# Minibinder mutations against a DUF2190 family protein

The target was a DUF2190 family protein from a Rhodocyclaceae bacterium.

Target sequence: MLTLHDIPGDHLAQIPVEPCLAATATVFVGTWYAPYKCKVTAVRFLPTLATTGNTTNTKNLNVILDDGTPAEIGNYDLPTGTNLVAGTPVALDVPAETAMAAGQCLRFEVEKVGTGVLVGAGTWLVTYVGG

Starting minibinder (66 residues): QELTYRVAVRRAENRVALAYLTDAERAKFSPAQLRQIRAARKEARKEGAKLKPGETRVRTVRLTNQ

In silico complex, binder last:
């Protein structure tokens, strides 16, 4: 009998998160623990609502790898002209193969800039392969 | 008055790492300065991908006085 980590190919983790209102201060909205030694190949955010980017008053989407020393490994900023579209995932600029040991985690951060902007509820999507 | 921010990027075996910018550290900067810092950090991650494992690169970014 095969277990999930024995199955070749990409695996997908889905981490649903609550909305961040415009005034909500910078916060970690979700966490994903690596279930075994793996390589993360993509991190995306799938919004349920549109967000219009704004260079002064906005939110940035950040992904933090915590292996005991937190490090920012990718982001997606929302300046003027860069929007979230309901139902369309955006990809954070995470390196193509990010190694993780079992029990290390990714933390998903919504960072308030200025007076902020609404980022609706959505789902963080982590694509990873075993090894 | 001129302000600066030091961006340090390290190439590990399988990843490029920047230290997490904490909320306390972010609070020291204006929104305009944070945009400069984030742009510089994004460029540092790109440059870090070209480093050999174990190498570190440090850059100083001149910030707007806002």
């Amino acid at each position: 009998m095969l277990t999930l980590h024995d199955i070749p190919g990409d695996h997908l983790a889905q981490i649903p998160v609550e909305p961040c209102l415009a005034a909500t201060a910078t916060v970690f909205v979700g966490t994903w623990y690596a279930p075994y030694k793996c390589k993360v190949t993509a991190v995306r955010f799938l919004p349920t609502l549109a967000t219009t980017g704004n260079t002064t008053n906005t939110k940035n989407l950040n992904v933090i790898l915590d292996d005991g020393t937190p490090a920012e490994i990718g982001n997606y900023d929302l300046p003027t002209g860069t929007n979230l579209v309901a139902g369309t995932p955006v990809a954070l600029d995470v390196p193509a193969e990010t190694a993780m040991a079992a029990g290390q985690c990714l933390r998903f951060e919504v960072e308030k800039v200025g007076t902020g902007v609404l980022v609706g509820a959505g789902t963080w999507l982590v694509t990873y392969v075993g090894g | 008055q001129e302000l600066t921010y030091r961006v340090a990027v390290r190439r590990a075996e399988n990843r490029v790492a920047l230290a997490y910018l904490t909320d306390a550290e972010r609070a020291k900067f204006s929104p305009a300065q944070l945009r400069q810092i984030r742009a510089a950090r994004k460029e540092a991650r790109k440059e870090g991908a070209k480093l050999k494992p174990g190498e570190t690169r440090v850059r100083t970014v001149r910030l707007t006085n806002q």

All structures and binding outcomes here are computed predictions, and none comes from an assay.

## Strand 2 and the charged helix contacts

The first mutant was Arg15His+Arg41Leu. On the binder's strand 2, Arg15 lay against target Leu65 and formed a salt bridge with Asp67, while Arg41 on helix 2 paired with target Glu72. Following these mutations, the complex was predicted to be far less stable than with the starting design, the current lead. No reliable pose emerged. Both changes removed a positive charge facing an acid, so either could have been responsible.

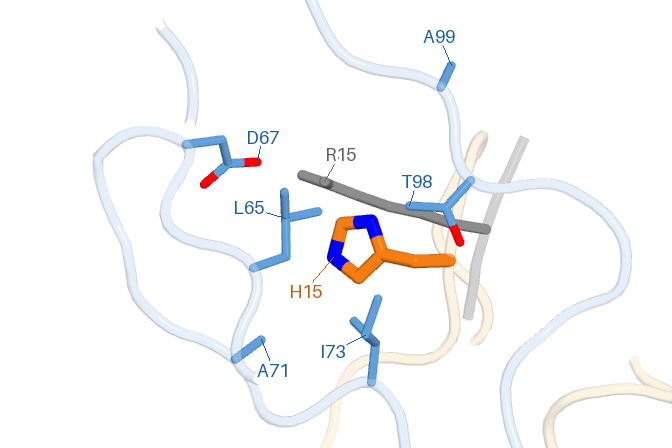
Arg15His near target Leu65 and Asp67, with the old side chain gray, the new one orange and target residues blue. In every panel, a dashed line is a polar contact in that particular model; only those that persist from model to model count as bonds in the text.

Ala19Tyr+Arg26Tyr changed a strand 2 alanine that grazed target Pro70, Ala71 and Glu72, and a helix 1 arginine that bridged target Glu109 and Glu111. With the current lead as the baseline, the pair sharply lowered predicted affinity, and the binder's placement was uncertain. Tyrosine cannot replace arginine's charge, though added bulk at position 19 may also have hurt.

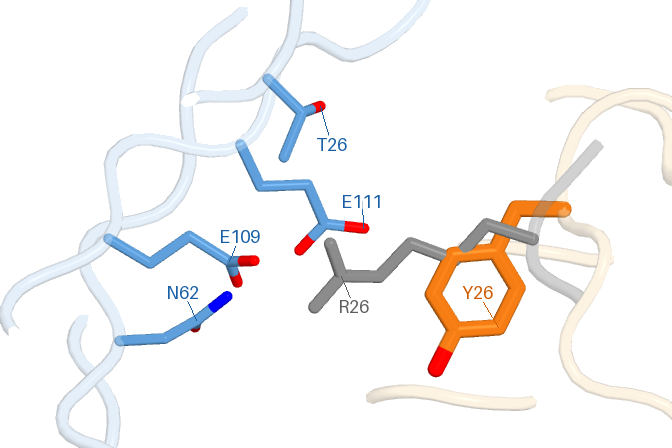
Arg26Tyr laid onto the earlier design's pose, with target Thr26, Glu109 and Glu111.

In Asp23Glu+Thr60Arg, the original Asp23 on helix 1 rested on target Thr26, and Thr60 on strand 3 had no lasting target contact. Once both mutations were in the sequence, computed affinity was lower. There was no dependable pose, and the old contacts offered little explanation.

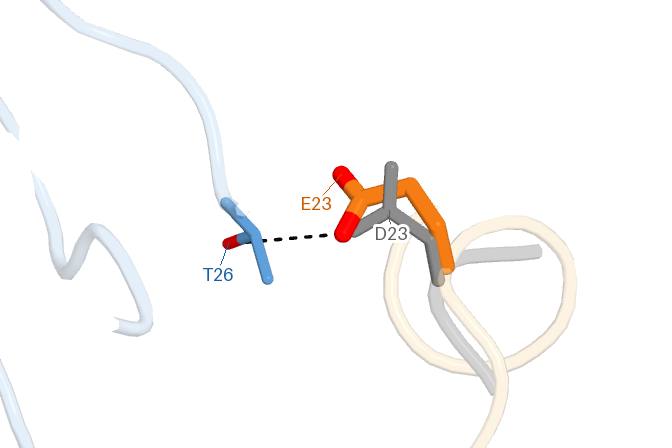
Asp23Glu beside target Thr26.

Arg38Lys replaced a helix 2 arginine that leaned on target Asn60 and paired with Glu111. The modeled complex suggested that binding was essentially unchanged, and the current lead stayed. Lysine kept the Glu111 salt bridge and hydrogen-bonded to target Asn62, so either positive side chain seemed adequate here.

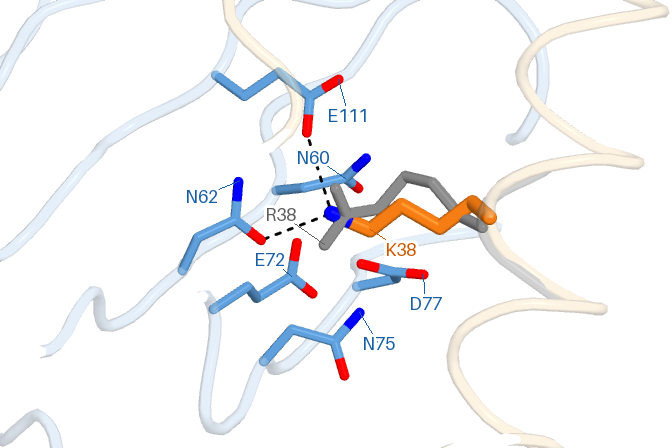
Arg38Lys among target Asn60, Asn62 and Glu111.

Tyr20Trp+Arg45Ile altered a loop and helix 2. Tyr20 nestled against target Phe28, Ile64, Pro70 and Glu109, hydrogen-bonding to Glu109 and, backbone to backbone, to Pro70. Arg45 bridged target Glu72 and Asp93 and lay over Ile73 and Gly74. Relative to the current lead, the mutant was predicted to be a much poorer binder, with no convincing pose. Tryptophan is larger and lacks the hydroxyl, and isoleucine is uncharged, but their effects could not be separated.

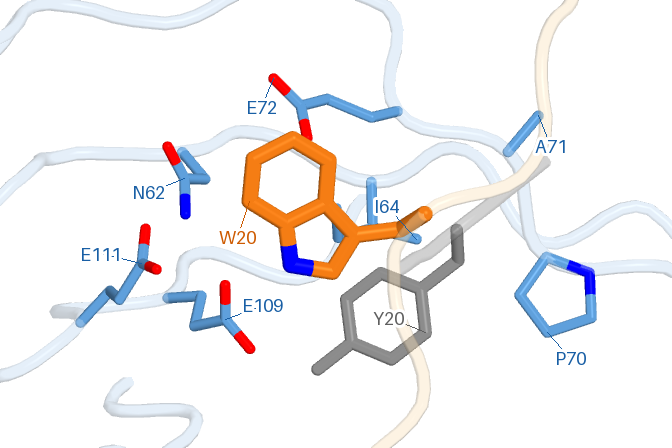
Tyr20Trp laid onto the earlier design's pose, near target Ile64, Pro70 and Glu109.

Ala19Gly+Arg45Tyr removed the methyl group near target Pro70 to Glu72 and the arginine between target Glu72 and Asp93. Following this pair, the modeled complex was far less stable and had no trustworthy arrangement. Lost salt bridges were a plausible cause, as was glycine's tendency to loosen a strand.

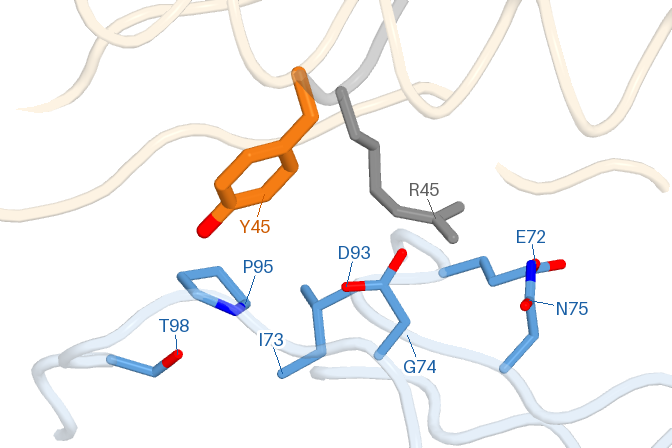
Arg45Tyr with target Glu72, Ile73, Gly74 and Asp93.

Arg15Tyr+Arg38Leu replaced the binder's salt-bridge partners for target Asp67 and Glu111. Against the current lead as baseline, it lowered predicted affinity. Tyr15 settled on target Leu65, Ile73, Pro95 and Thr98, and Leu38 lay against Glu111. Elsewhere, binder Arg26 reached target Thr26, and binder Lys42 paired with target Asp77. The new contacts apparently did not make up for the lost charge pairs.

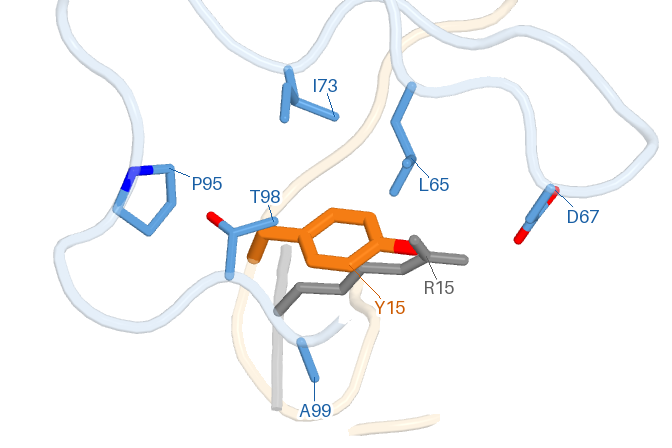
Arg15Tyr among target Leu65, Asp67, Ile73, Pro95 and Thr98.

## The loop before strand 2 and the helical face

Asn14Gly changed a loop residue that only brushed target Glu97, Thr98 and Ala99. Once it was in the sequence, predicted affinity was much higher, and this mutant became the current lead. Gly14 formed a backbone-to-backbone hydrogen bond with target Ala99. Binder Asp23 also gained a hydrogen bond to target Thr26, and binder Lys42 a salt bridge to target Asp93. Having no side chain probably let the loop bend or approach closely enough for the backbones to pair.

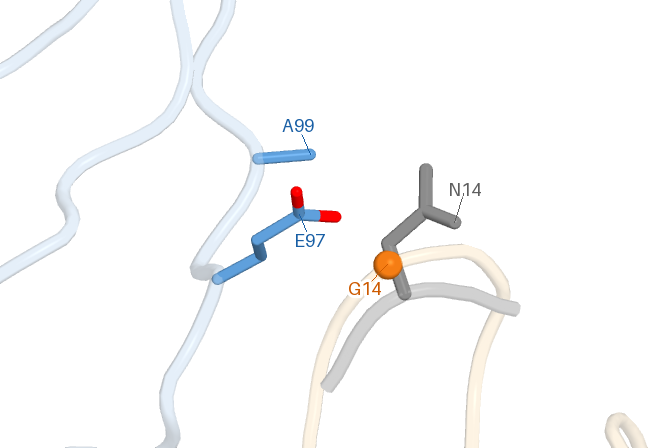
Asn14Gly beside target Glu97 and Ala99.

Ala19Leu+Arg45Tyr was built on the Gly14 design. Ala19 still skimmed target Pro70 to Glu72, and Arg45 now hydrogen-bonded to target Asn75 as well as bridging Glu72 and Asp93. Modeling suggested that the pair greatly loosened binding, and it gave no reliable pose. Every mutant lacking Arg45 had fared badly, which pointed to its charge, although each carried another mutation too.

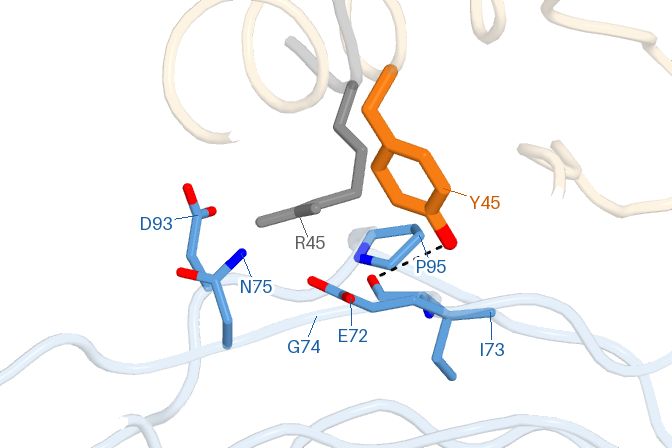
Arg45Tyr with target Glu72, Asn75 and Asp93.

Arg35Val shortened a helix 2 residue that rested on target Thr55. Relative to the current lead, it gave an equivalent binder in the prediction and was not kept. Valine hardly reached Thr55, suggesting that this contact contributed little.

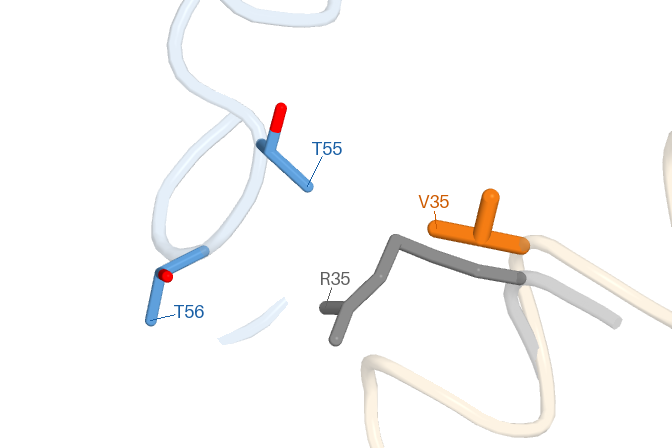
Arg35Val near target Thr55 and Thr56.

Asp23Tyr replaced the aspartate that touched and hydrogen-bonded to target Thr26. Following the mutation, the complex was computed to be about equally stable, and the current lead stayed. The binder shifted, bringing Tyr23 onto target Ile64 and Pro70. Binder Tyr20 gained packing on target Leu65 and Ile73, and binder Leu21 paired its backbone with target Glu72. However, binder Gly14 lost its bond to Ala99, and Arg15 left target Leu65 and Asp67. The gains and losses appeared to cancel.

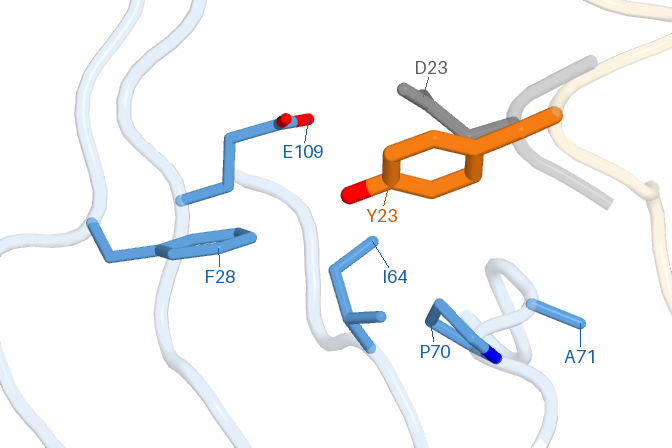
Asp23Tyr near target Ile64 and Pro70, with the old binder laid onto the new pose.

## Strand 2 and its flanking loops

Leu18Ala+Arg59Val combined a change on strand 2, where Leu18 hydrogen-bonded backbone to backbone with target Glu72, with one on strand 3, where Arg59 had no regular target contact. With the current lead as the baseline, predicted affinity fell steeply, and no pose was credible. Alanine can make the same backbone bond, so the contacts did not explain the drop.

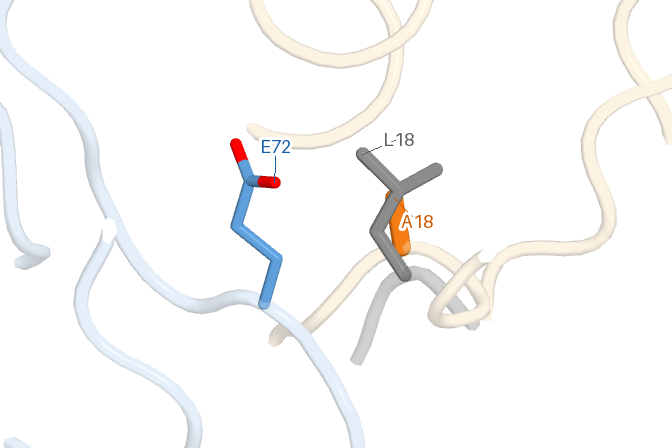
Leu18Ala beside target Glu72.

Leu18Ala+Arg41Met changed both the residue paired with the backbone of target Glu72 and an arginine that formed a salt bridge with its side chain. Once these were in the sequence, expected affinity was far lower, again without a settled pose. Methionine gave up the charge, and alanine may have supported the strand less well than a longer residue, but neither was tested alone.

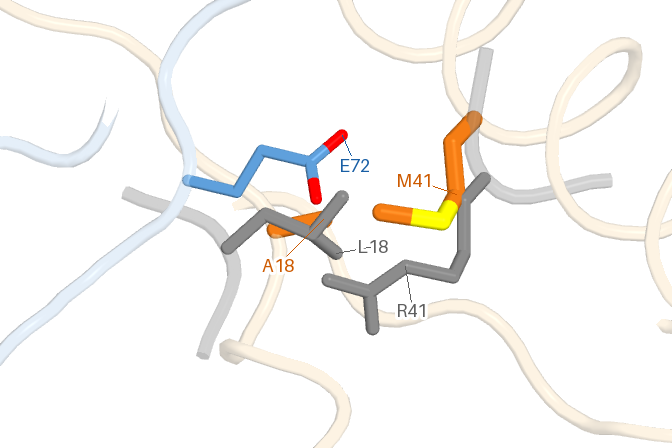
Leu18Ala+Arg41Met around target Glu72.

Gly14Asp+Thr56Val replaced the glycine bonded to target Ala99 and a strand 3 threonine with no consistent target contact. The modeled complex suggested looser binding than for the current lead. Neither new residue held a contact. Binder Arg38 gained a salt bridge to target Glu72, while binder Arg45 traded its bond to target Asn75 for contacts with Pro95 and the Asp93 backbone. Aspartate, like the original asparagine, lacked the Ala99 bond, which fit a preference for glycine, though Thr56Val may have contributed.

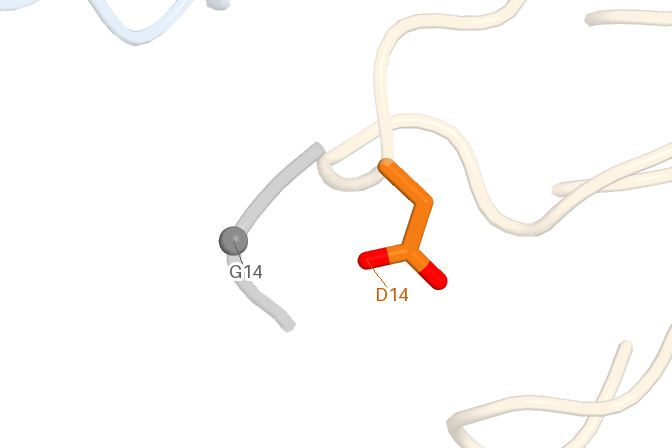
Gly14Asp, with the old binder laid onto the new pose and no target residue close enough to be drawn.

Glu13Asn+Leu18Gln changed a loop glutamate that grazed target Ala99 and the leucine paired with the backbone of target Glu72. Relative to the current lead, the mutant was predicted to be a better binder, and it became the lead. Both new residues kept their predecessors' contacts. Binder Arg15 gained packing on target Thr98, Pro31 reached target Val113, and Arg38 bridged to target Glu72. Hydrogen bonds were lost from binder Arg15, Tyr20 and Asp23 to target Gln104, Pro70 and Thr26, respectively. Removing a negative charge near an acidic target may have helped, but neither mutation could be credited alone.

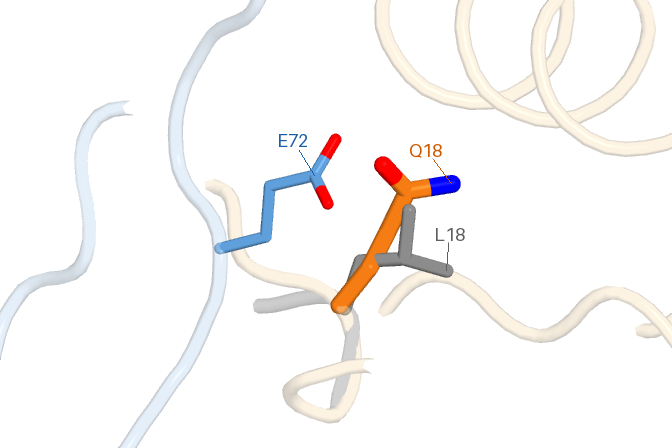
Leu18Gln beside target Glu72.

Tyr20Phe removed only the hydroxyl from the ring that sat against target Phe28, Ile64 and Pro70 and hydrogen-bonded to Glu109. Following this mutation, the complex was predicted to be far less stable, with no reliable pose, so tyrosine stayed. The hydroxyl's bond to Glu109 was probably important, consistent with the earlier result for the tryptophan-containing mutant.

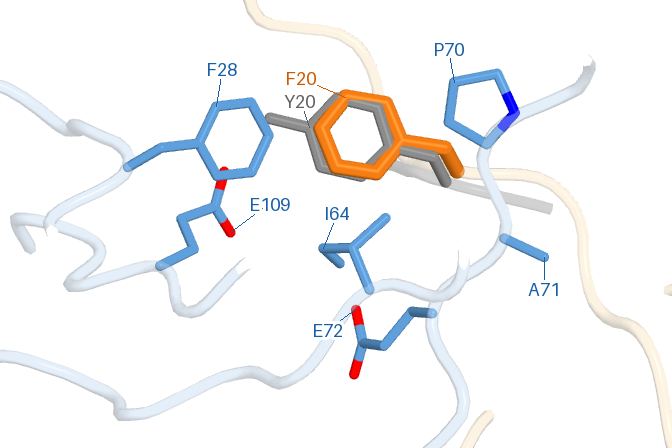
Tyr20Phe among target Phe28, Ile64, Pro70 and Glu109.

## The interface as a whole

The best design carried Glu13Asn+Asn14Gly+Leu18Gln. It was predicted to bind far better than the starting design, and its interface was modeled with confidence.

Best design: QELTYRVAVRRANGRVAQAYLTDAERAKFSPAQLRQIRAARKEARKEGAKLKPGETRVRTVRLTNQ

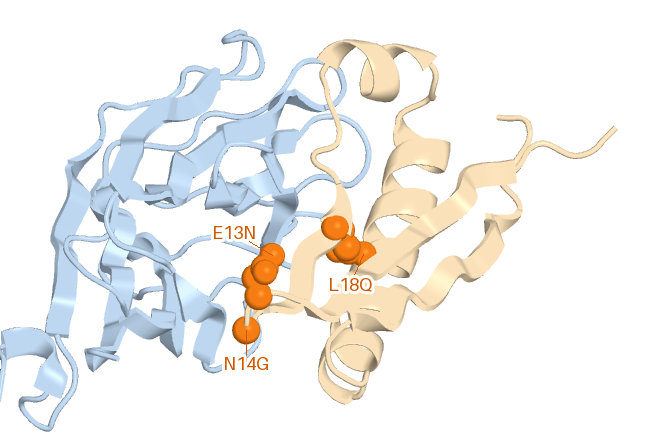
The whole final complex, with the target pale blue, the binder pale orange and side chains that differ from the start as orange spheres.

The predictions favored a binder that paired its backbone with the target, through Gly14 to target Ala99 and Gln18 to target Glu72. The clearest single-mutation evidence supported glycine at binder position 14 and tyrosine at 20, whose ring and hydroxyl suited the mixed surface of target Phe28, Ile64, Pro70 and Glu109.

They also favored positive side chains facing the target's acids: binder Arg15 at Asp67, Arg26 at Glu109 and Glu111, Arg38 at Glu72 and Glu111, Arg41 at Glu72, and Arg45 at Glu72 and Asp93. Lysine served equally at 38 when tested in the starting design. Valine at 35 and tyrosine at 23 were tolerated without gain, the latter with a shifted pose.

The predictions argued against phenylalanine at binder position 20 and against asparagine or aspartate at 14. Neutralizing the salt-bridging arginines, shrinking position 18 to alanine and replacing Ala19 also looked best avoided, though that evidence came entirely from paired mutations.